Q: The target is antibiotic biosynthesis monooxygenase from Actinomycetes: MTFIQIVEMRSRNIDELRALYERWEQATEGTATLRRSILTQNRNDPHQVTIIAFFDSYEAAMQNSRLPETTALAGKAAALAEGPLAFHDLDVLDEHPGTTRVSP

The starting nanobody, numbered sequentially, is: QVQLQESGGGLVQAGGSLRLSCAASGSTFSLSFMGWYRQAPGKQRELVAVIFGSESAYADSVKGRFTISRDNAKNTVYLQMDSLRPEDTAVYYCNAGLSPLSSDQYWGQGTQVTVSS

Predicted structure:
Amino acid sequence: MTFIQIVEMRSRNIDELRALYERWEQATEGTATLRRSILTQNRNDPHQVTIIAFFDSYEAAMQNSRLPETTALAGKAAALAEGPLAFHDLDVLDEHPGTTRVSP
Amino acid sequence: QVQLQESGGGLVQAGGSLRLSCAASGSTFSLSFMGWYRQAPGKQRELVAVIFGSESAYADSVKGRFTISRDNAKNTVYLQMDSLRPEDTAVYYCNAGLSPLSSDQYWGQGTQVTVSS
């Protein structure tokens, strides 16, 4: 079952967060189980950051969490945050592709 | 499950020192990080220090004054607080997790640190 982790944090250091992810991606090439990661900024609160991470399963996400490189990433991300990180662990029940040819 | 118990808080004059301890019990063999947050009245809880593997990170406001350390044999994390200032006054919370990216995170009840001018 496809699994999504949502990570919410506040940060004034978004460029540093992007750099951390890039280093993590390089360090975990060939061992990471992450399918996709989306970094977002709240339109109405620009220091509110939400990361949406996609995995093939909960077990794949837990394998990723045990990598030393991922522990280092998360510790360094916590130091760039204002306050604690918050997590939502989500099983995907349904996925519905949108229609891409509907008028903008 | 994991339980965290803080100790070592109290009242101290500015310029003084305190050492906080946090003992973890329960299923502790998989904790990947341990750390300290603090919360002053009316403020958000903020990071003080975190230790993960052989690395540590600190809030800018405490660098050079506070030192985090961990005793893996006792499953205990320490915060040595030197050169204390009135703005360090807060409830200090121990935090630990299986992974920093896991929702399995644990919090202690907190210990009050009060720094008088």
């Amino acid at each position: 079952m496809t699994f999504i982790q949502i990570v919410e944090m506040r940060s004034r250091n978004i460029d540093e967060l992007r750099a951390l992810y890039e280093r993590w991606e390089q360090a975990t090439e060939g061992t990471a189980t992450l399918r996709r990661s989306i970094l977002t900024q709240n339109r109405n609160d620009p220091h509110q950051v939400t990361i949406i991470a996609f995995f093939d399963s909960y077990e794949a996400a837990m394998q990723n969490s045990r990598l030393p490189e991922t522990t280092a990433l998360a510790g360094k991300a916590a130091a760039l945050a204002e306050g604690p990180l918050a997590f939502h662990d989500l099983d995907v029940l349904d996925e519905h592709p949108g229609t891409t040819r509907v008028s903008p | 499950q994991v339980q965290l118990q803080e100790s070592g808080g109290g009242l101290v004059q500015a310029g003084g020192s305190l050492r906080l301890s946090c003992a973890a019990s329960g299923s502790t063999f998989s904790l990947s990080f341990m750390g300290w947050y603090r919360q002053a009245p009316g403020k958000q809880r903020e990071l003080v220090a975190v230790i993960f593997g052989s690395e540590s990170a600190y809030a800018d406001s405490v660098k050079g004054r506070f030192t985090i350390s961990r005793d893996n044999a006792k499953n205990t994390v320490y915060l040595q607080m030197d050169s204390l200032r009135p703005e360090d006054t807060a409830v200090y919370y121990c935090n630990a997790g299986l992974s920093p990216l896991s929702s399995d995170q644990y919090w202690g009840q907190g210990t009050q640190v009060t720094v008088s001018s």

A: All structures and binding effects here are model predictions, so experiments might show something different.

Q: For target binding, is the nanobody's S102T variant an upgrade or a downgrade?

A: Neither; a predicted sideways move. In CDR3, serine grazes target Q5 and F87, whereas threonine rests against M62. Binder S103 gains a hydrogen bond while S99 loses one, perhaps an even trade. The parent sequence stays.

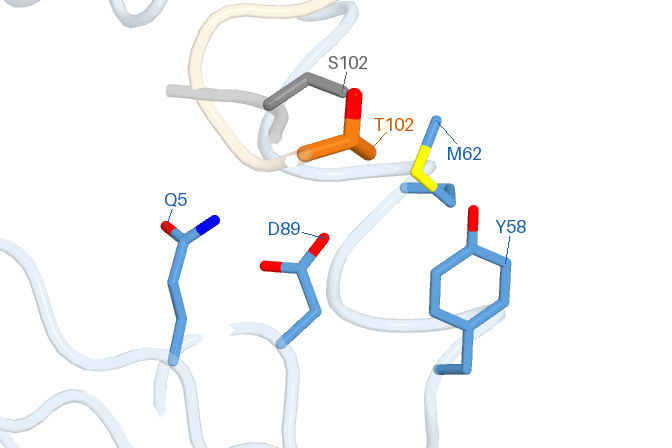
S102T, with the old side chain gray, the new one orange, and target Q5, Y58, M62 and D89 blue. Dashes in these pictures mark polar contacts in a single prediction; the description keeps to bonds found in a majority of the models.

Q: If V50Y were adopted, would it be worth keeping?

A: No, predicted binding declines. This CDR2 valine just brushes target G75, and tyrosine cannot be placed reliably, so the cause is uncertain.

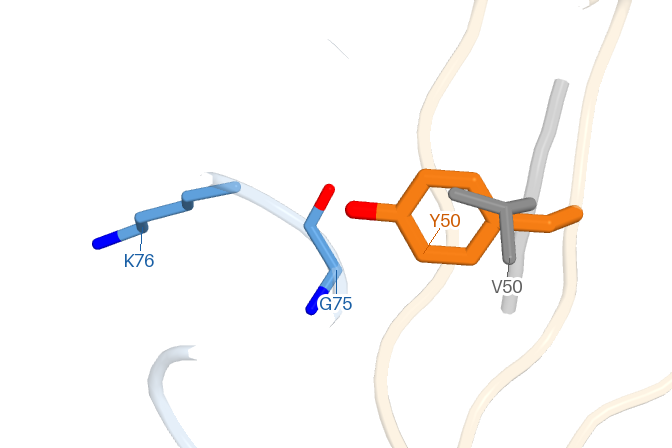
V50Y with target G75 and K76.

Q: Real talk, is L101W bad news for binding?

A: No, the prediction is neutral, and leucine stays. In CDR3, it contacts target T70, A74 and F87. Tryptophan trades A74 for Q5, V7 and L73, but binder S99 loses its hydrogen bond to target S65, possibly cancelling the benefit.

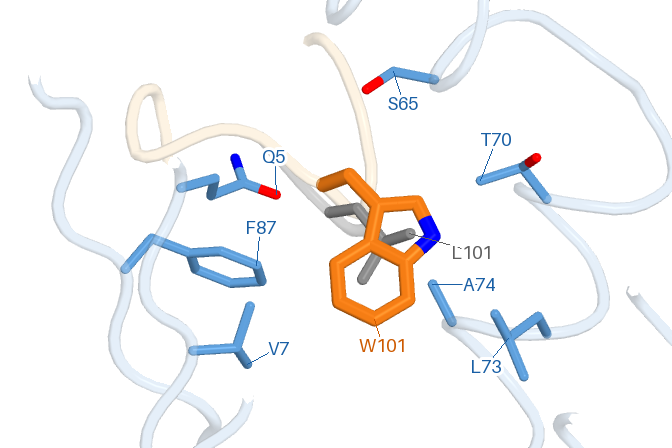
L101W with target Q5, V7, T70, L73, A74 and F87.

Q: Is S32A with L101F an upgrade or a downgrade?

A: A predicted upgrade, and the new parent sequence. Phenylalanine keeps leucine's contacts and adds hydrophobic target V7 and L73, while binder S102 gains a hydrogen bond to target D89. CDR1 position 32 only skims target T71 either way. This pair alone cannot apportion the credit.

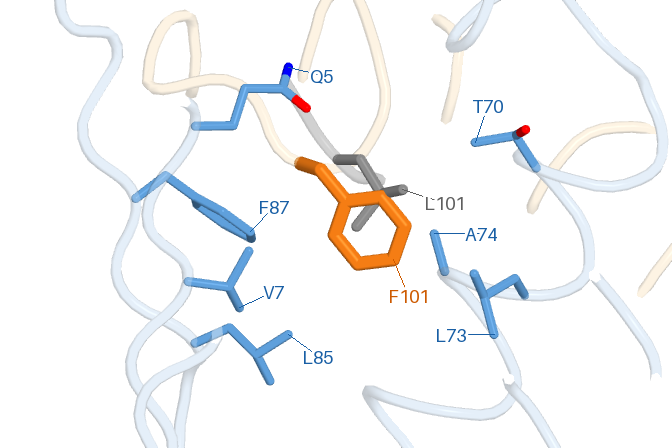
L101F with target V7, T70, L73, A74 and F87.

Q: Would F101I be worth keeping?

A: No, modelled binding falls. Isoleucine retains the backbone hydrogen bond to target Q5 but gives up V7, T70, L73, A74 and F87 for S65. The shorter, branched side chain probably cannot reach where the ring does.

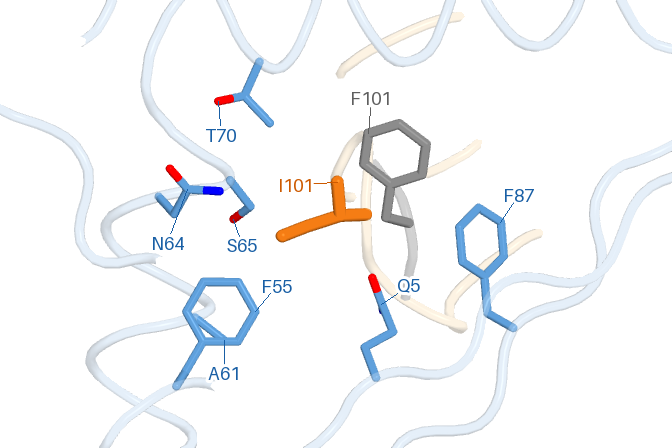
F101I with target Q5, S65, T70 and F87.

Q: Is D104S bad news?

A: Yes, predicted binding suffers. This CDR3 aspartate lies near the like charge of target D89, so removing it might seem helpful. But serine makes no lasting contact, and binder S102 and S103 each lose a hydrogen bond to D89. Aspartate may help shape the loop.

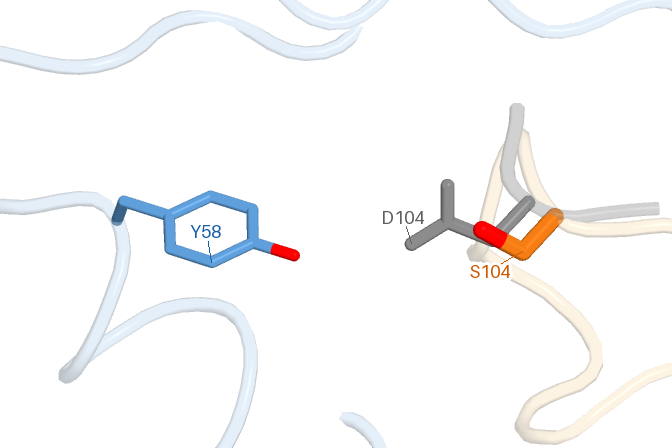
D104S with target Y58.

Q: Does S99G upgrade or downgrade binding?

A: A predicted downgrade. This CDR3 serine lightly touches target M62 and S65; glycine grazes only S65, and binder S102 loses its bond to target D89. Glycine's flexibility may loosen the loop.

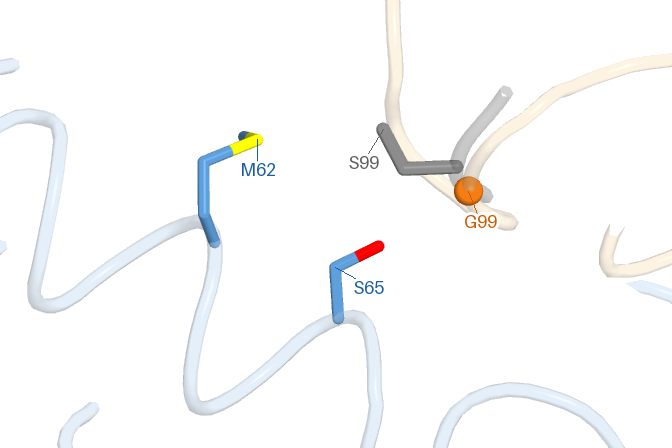
S99G with target M62 and S65.

Q: If F101A and S103D were adopted together, would they be worth keeping?

A: No, predicted binding drops sharply. Alanine loses all the ring's packing. In CDR3, S103 contacts target F87 and hydrogen-bonds to D89, whereas aspartate merely brushes F87. Lost hydrophobic contact and repulsion from D89 could both contribute.

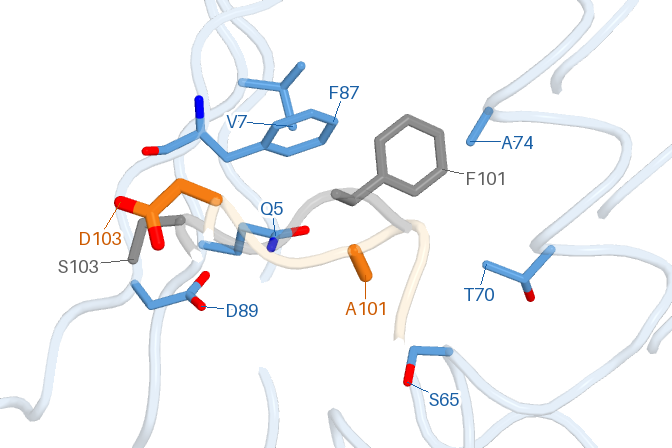
F101A and S103D with target V7, T70, A74, F87 and D89.

Q: Is A32S with S103G bad news?

A: Yes, modelled binding suffers badly. Position 32 still just skims target T71. Glycine keeps the backbone bond to target D89 but loses the side-chain bond and the F87 contact, and binder S102 also releases D89. That suggests the S103 hydroxyl matters, though neither change is isolated.

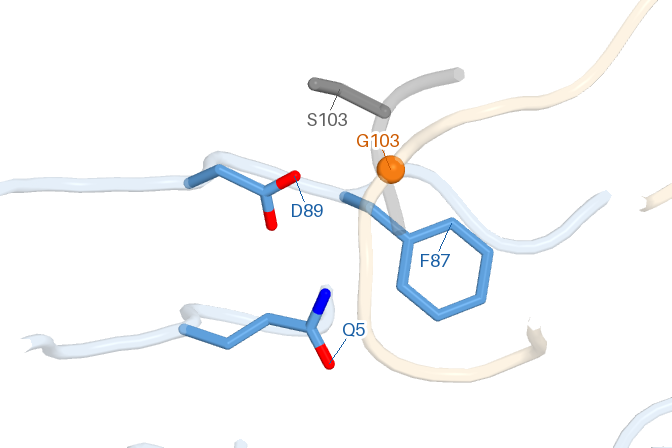
S103G with target Q5, F87 and D89.

Q: Is the S102A variant an upgrade or a downgrade?

A: A large predicted downgrade. Serine hydrogen-bonds to target D89, while alanine only grazes Q5 and F87. A small polar side chain seems to suit this spot, although threonine's earlier tie shows no need for serine itself.

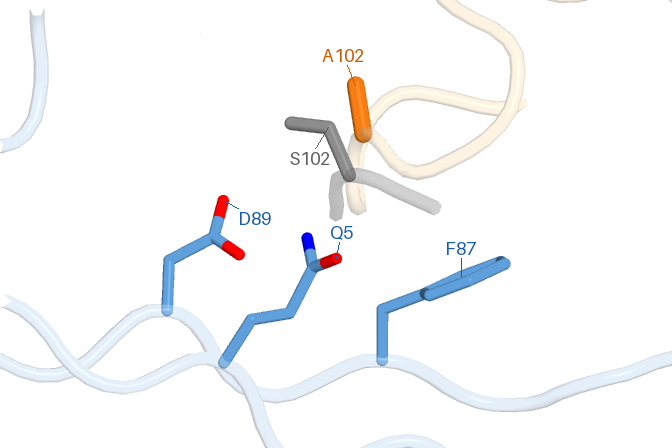
S102A with target Q5, F87 and D89.

Q: Would V50Y be worth keeping in the current parent sequence?

A: No, computed binding declines steeply. Valine again sits lightly by target G75, and the tyrosine variant has no dependable modelled arrangement. Crowding against the helix is plausible, but the contacts cannot confirm it.

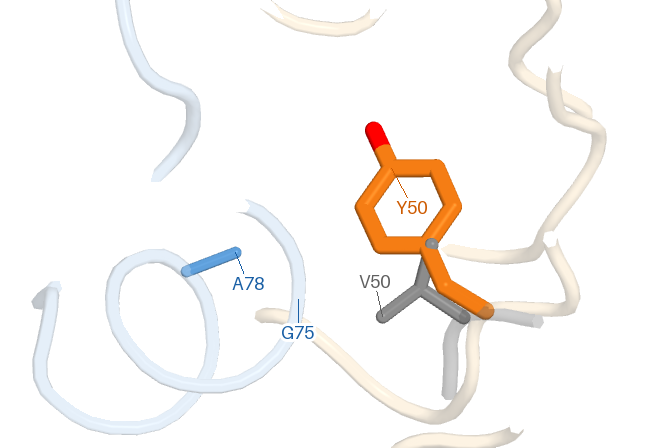
V50Y with target G75 and A78.

Q: Real talk, is F101L bad news?

A: Yes, predicted binding weakens. Leucine lies against target Q5 and S65, abandoning the ring's hydrophobic patch, and binder S103 loses its side-chain bond to target D89. Since A32 remains, this supports crediting phenylalanine for the earlier gain.

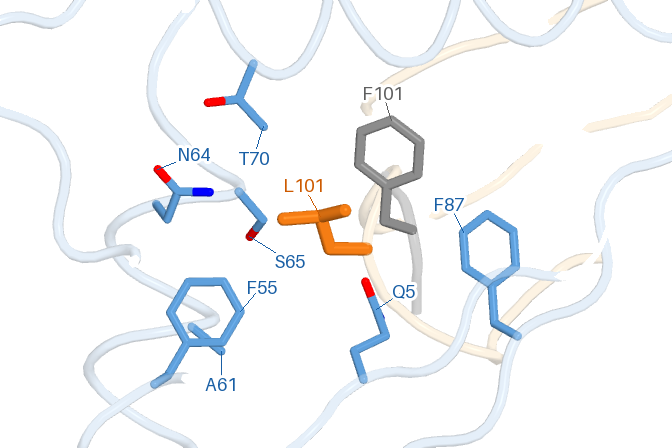
F101L with target Q5, S65, T70 and F87.

Q: Is P100A an upgrade or a downgrade?

A: A predicted upgrade, which becomes the parent sequence. This CDR3 proline contacts target S65, T70 and T71. Alanine keeps T70 and the backbone bond to S65, while binder F101 loses its bond to target Q5. These losses don't explain the gain; perhaps the loop settles more easily without proline's constraint.

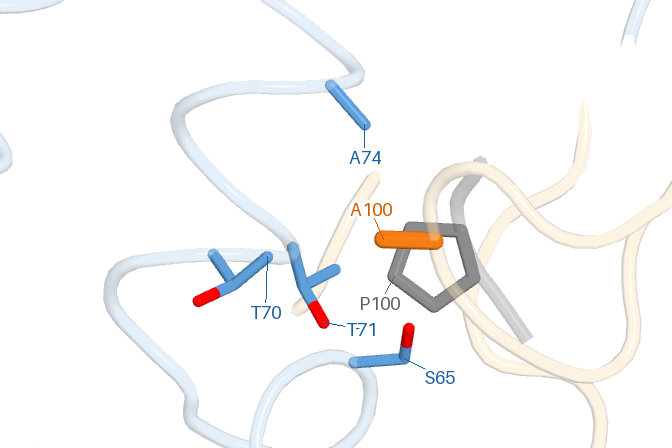
P100A with target S65, T70, T71 and A74.

Q: Would F52W with S102E be worth keeping?

A: No, modelled binding declines. In CDR2, F52 lies along target T71, A72 and G75. Tryptophan adds K76, but binder E55 loses its salt bridge to that lysine. Glutamate gives up serine's contacts with target M62 and D89, possibly repelled by the latter. Either change could be responsible.

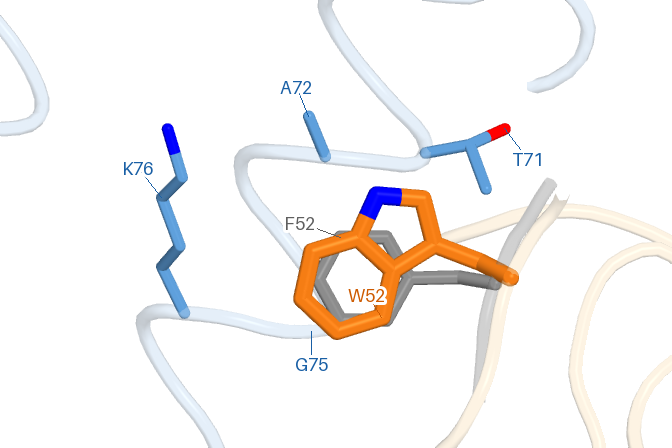
F52W with target T71, A72, G75 and K76.

Q: Is F52L with S99P bad news?

A: Yes, predicted binding suffers heavily. Leucine keeps target T71 and G75 but loses A72, and the binder's E55 salt bridge disappears. Proline adds target M62 to serine's S65 contact, yet binder A100 and F101 lose some packing. A distorted CDR3 and a smaller residue at 52 are both suspects.

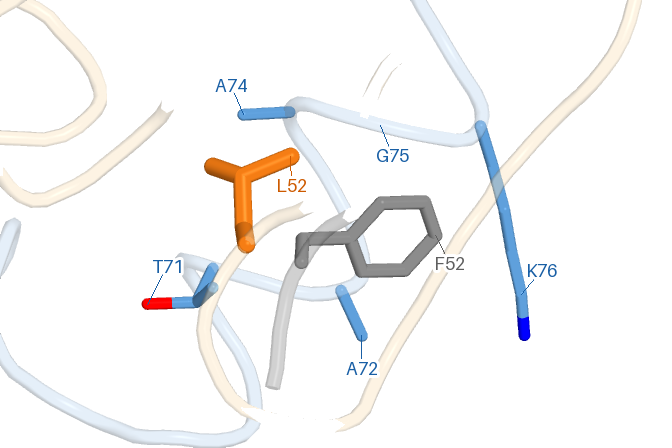
F52L with target T71, A72, G75 and K76.

Q: In this parent sequence, is S102T an upgrade or a downgrade?

A: A predicted upgrade, and it is carried forward. Both residues contact target M62, and threonine actually loses the hydrogen bond to D89, so the contacts leave the gain unexplained. Its extra methyl may fit better now that the binder has F101 and A100.

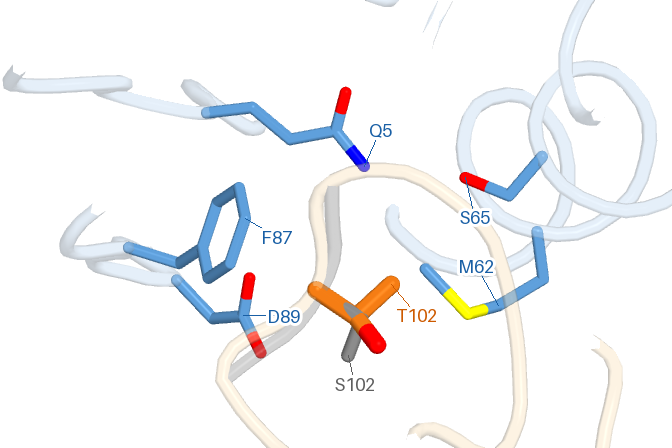
S102T with target Q5, M62, F87 and D89.

Q: If F52M were adopted, would it be worth keeping?

A: No, computed binding falls. Methionine reaches the same target T71, A72 and G75, and nearby binder residues gain contacts, though framework W107 loses target P84. A flat, rigid ring may suit this helix face better than a flexible chain.

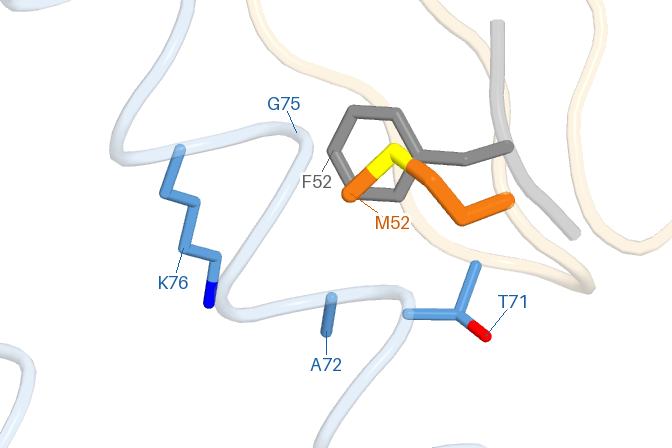
F52M with target T71, A72, G75 and K76.

Q: Is F33E bad news?

A: Yes, predicted binding suffers. This CDR1 phenylalanine covers target T71, A74 and G75, while glutamate keeps only A74. These uncharged residues probably offer a carboxylate little in return for shedding water.

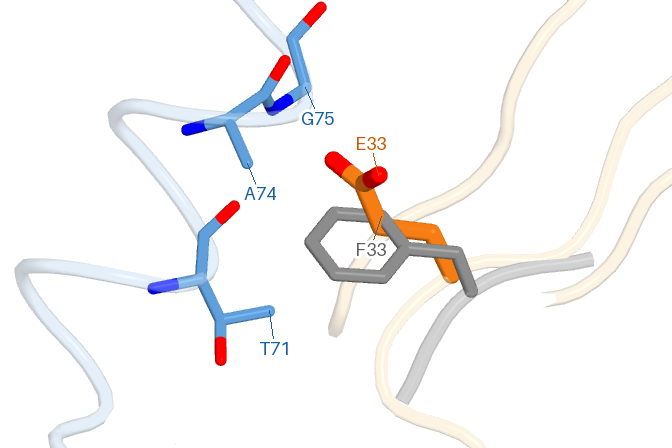
F33E with target T71, A74 and G75.

Q: Which design comes out best overall?

A: The one carrying S32A, P100A, L101F and S102T, with a confidently modelled interface and far better predicted binding than the start: QVQLQESGGGLVQAGGSLRLSCAASGSTFSLAFMGWYRQAPGKQRELVAVIFGSESAYADSVKGRFTISRDNAKNTVYLQMDSLRPEDTAVYYCNAGLSAFTSDQYWGQGTQVTVSS

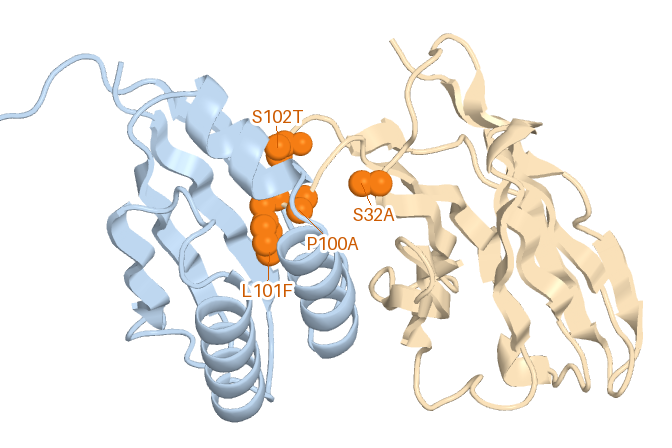
The final complex, with the target pale blue, the binder pale orange and the changed side chains as orange spheres.

Q: What does this target want from a binder?

A: The predictions favor phenylalanine at binder position 101, against target V7, T70, L73, A74 and F87. Leucine and isoleucine do less well there, and tryptophan only matches leucine. They also favor phenylalanines at binder 33 and 52, covering the small helix residues around target T71 and G75.

In CDR3, the preferred residues around F101 are small: S99 and A100 by target S65, T102 against M62, and S103 hydrogen-bonded to D89. Binder D104 is worth retaining despite its charge. The binder's E55 salt bridge to target K76 and its framework contacts, L47 with target A79 and Y37, R45 and W107 with target P84, complete the main interface, though none is changed directly.

The predictions argue against tyrosine at binder 50, glutamate at 33, methionine at 52, glycine at 99 and alanine at 102. Acidic residues at 102 or 103, near target D89, also look unfavorable, though they appear only in paired changes.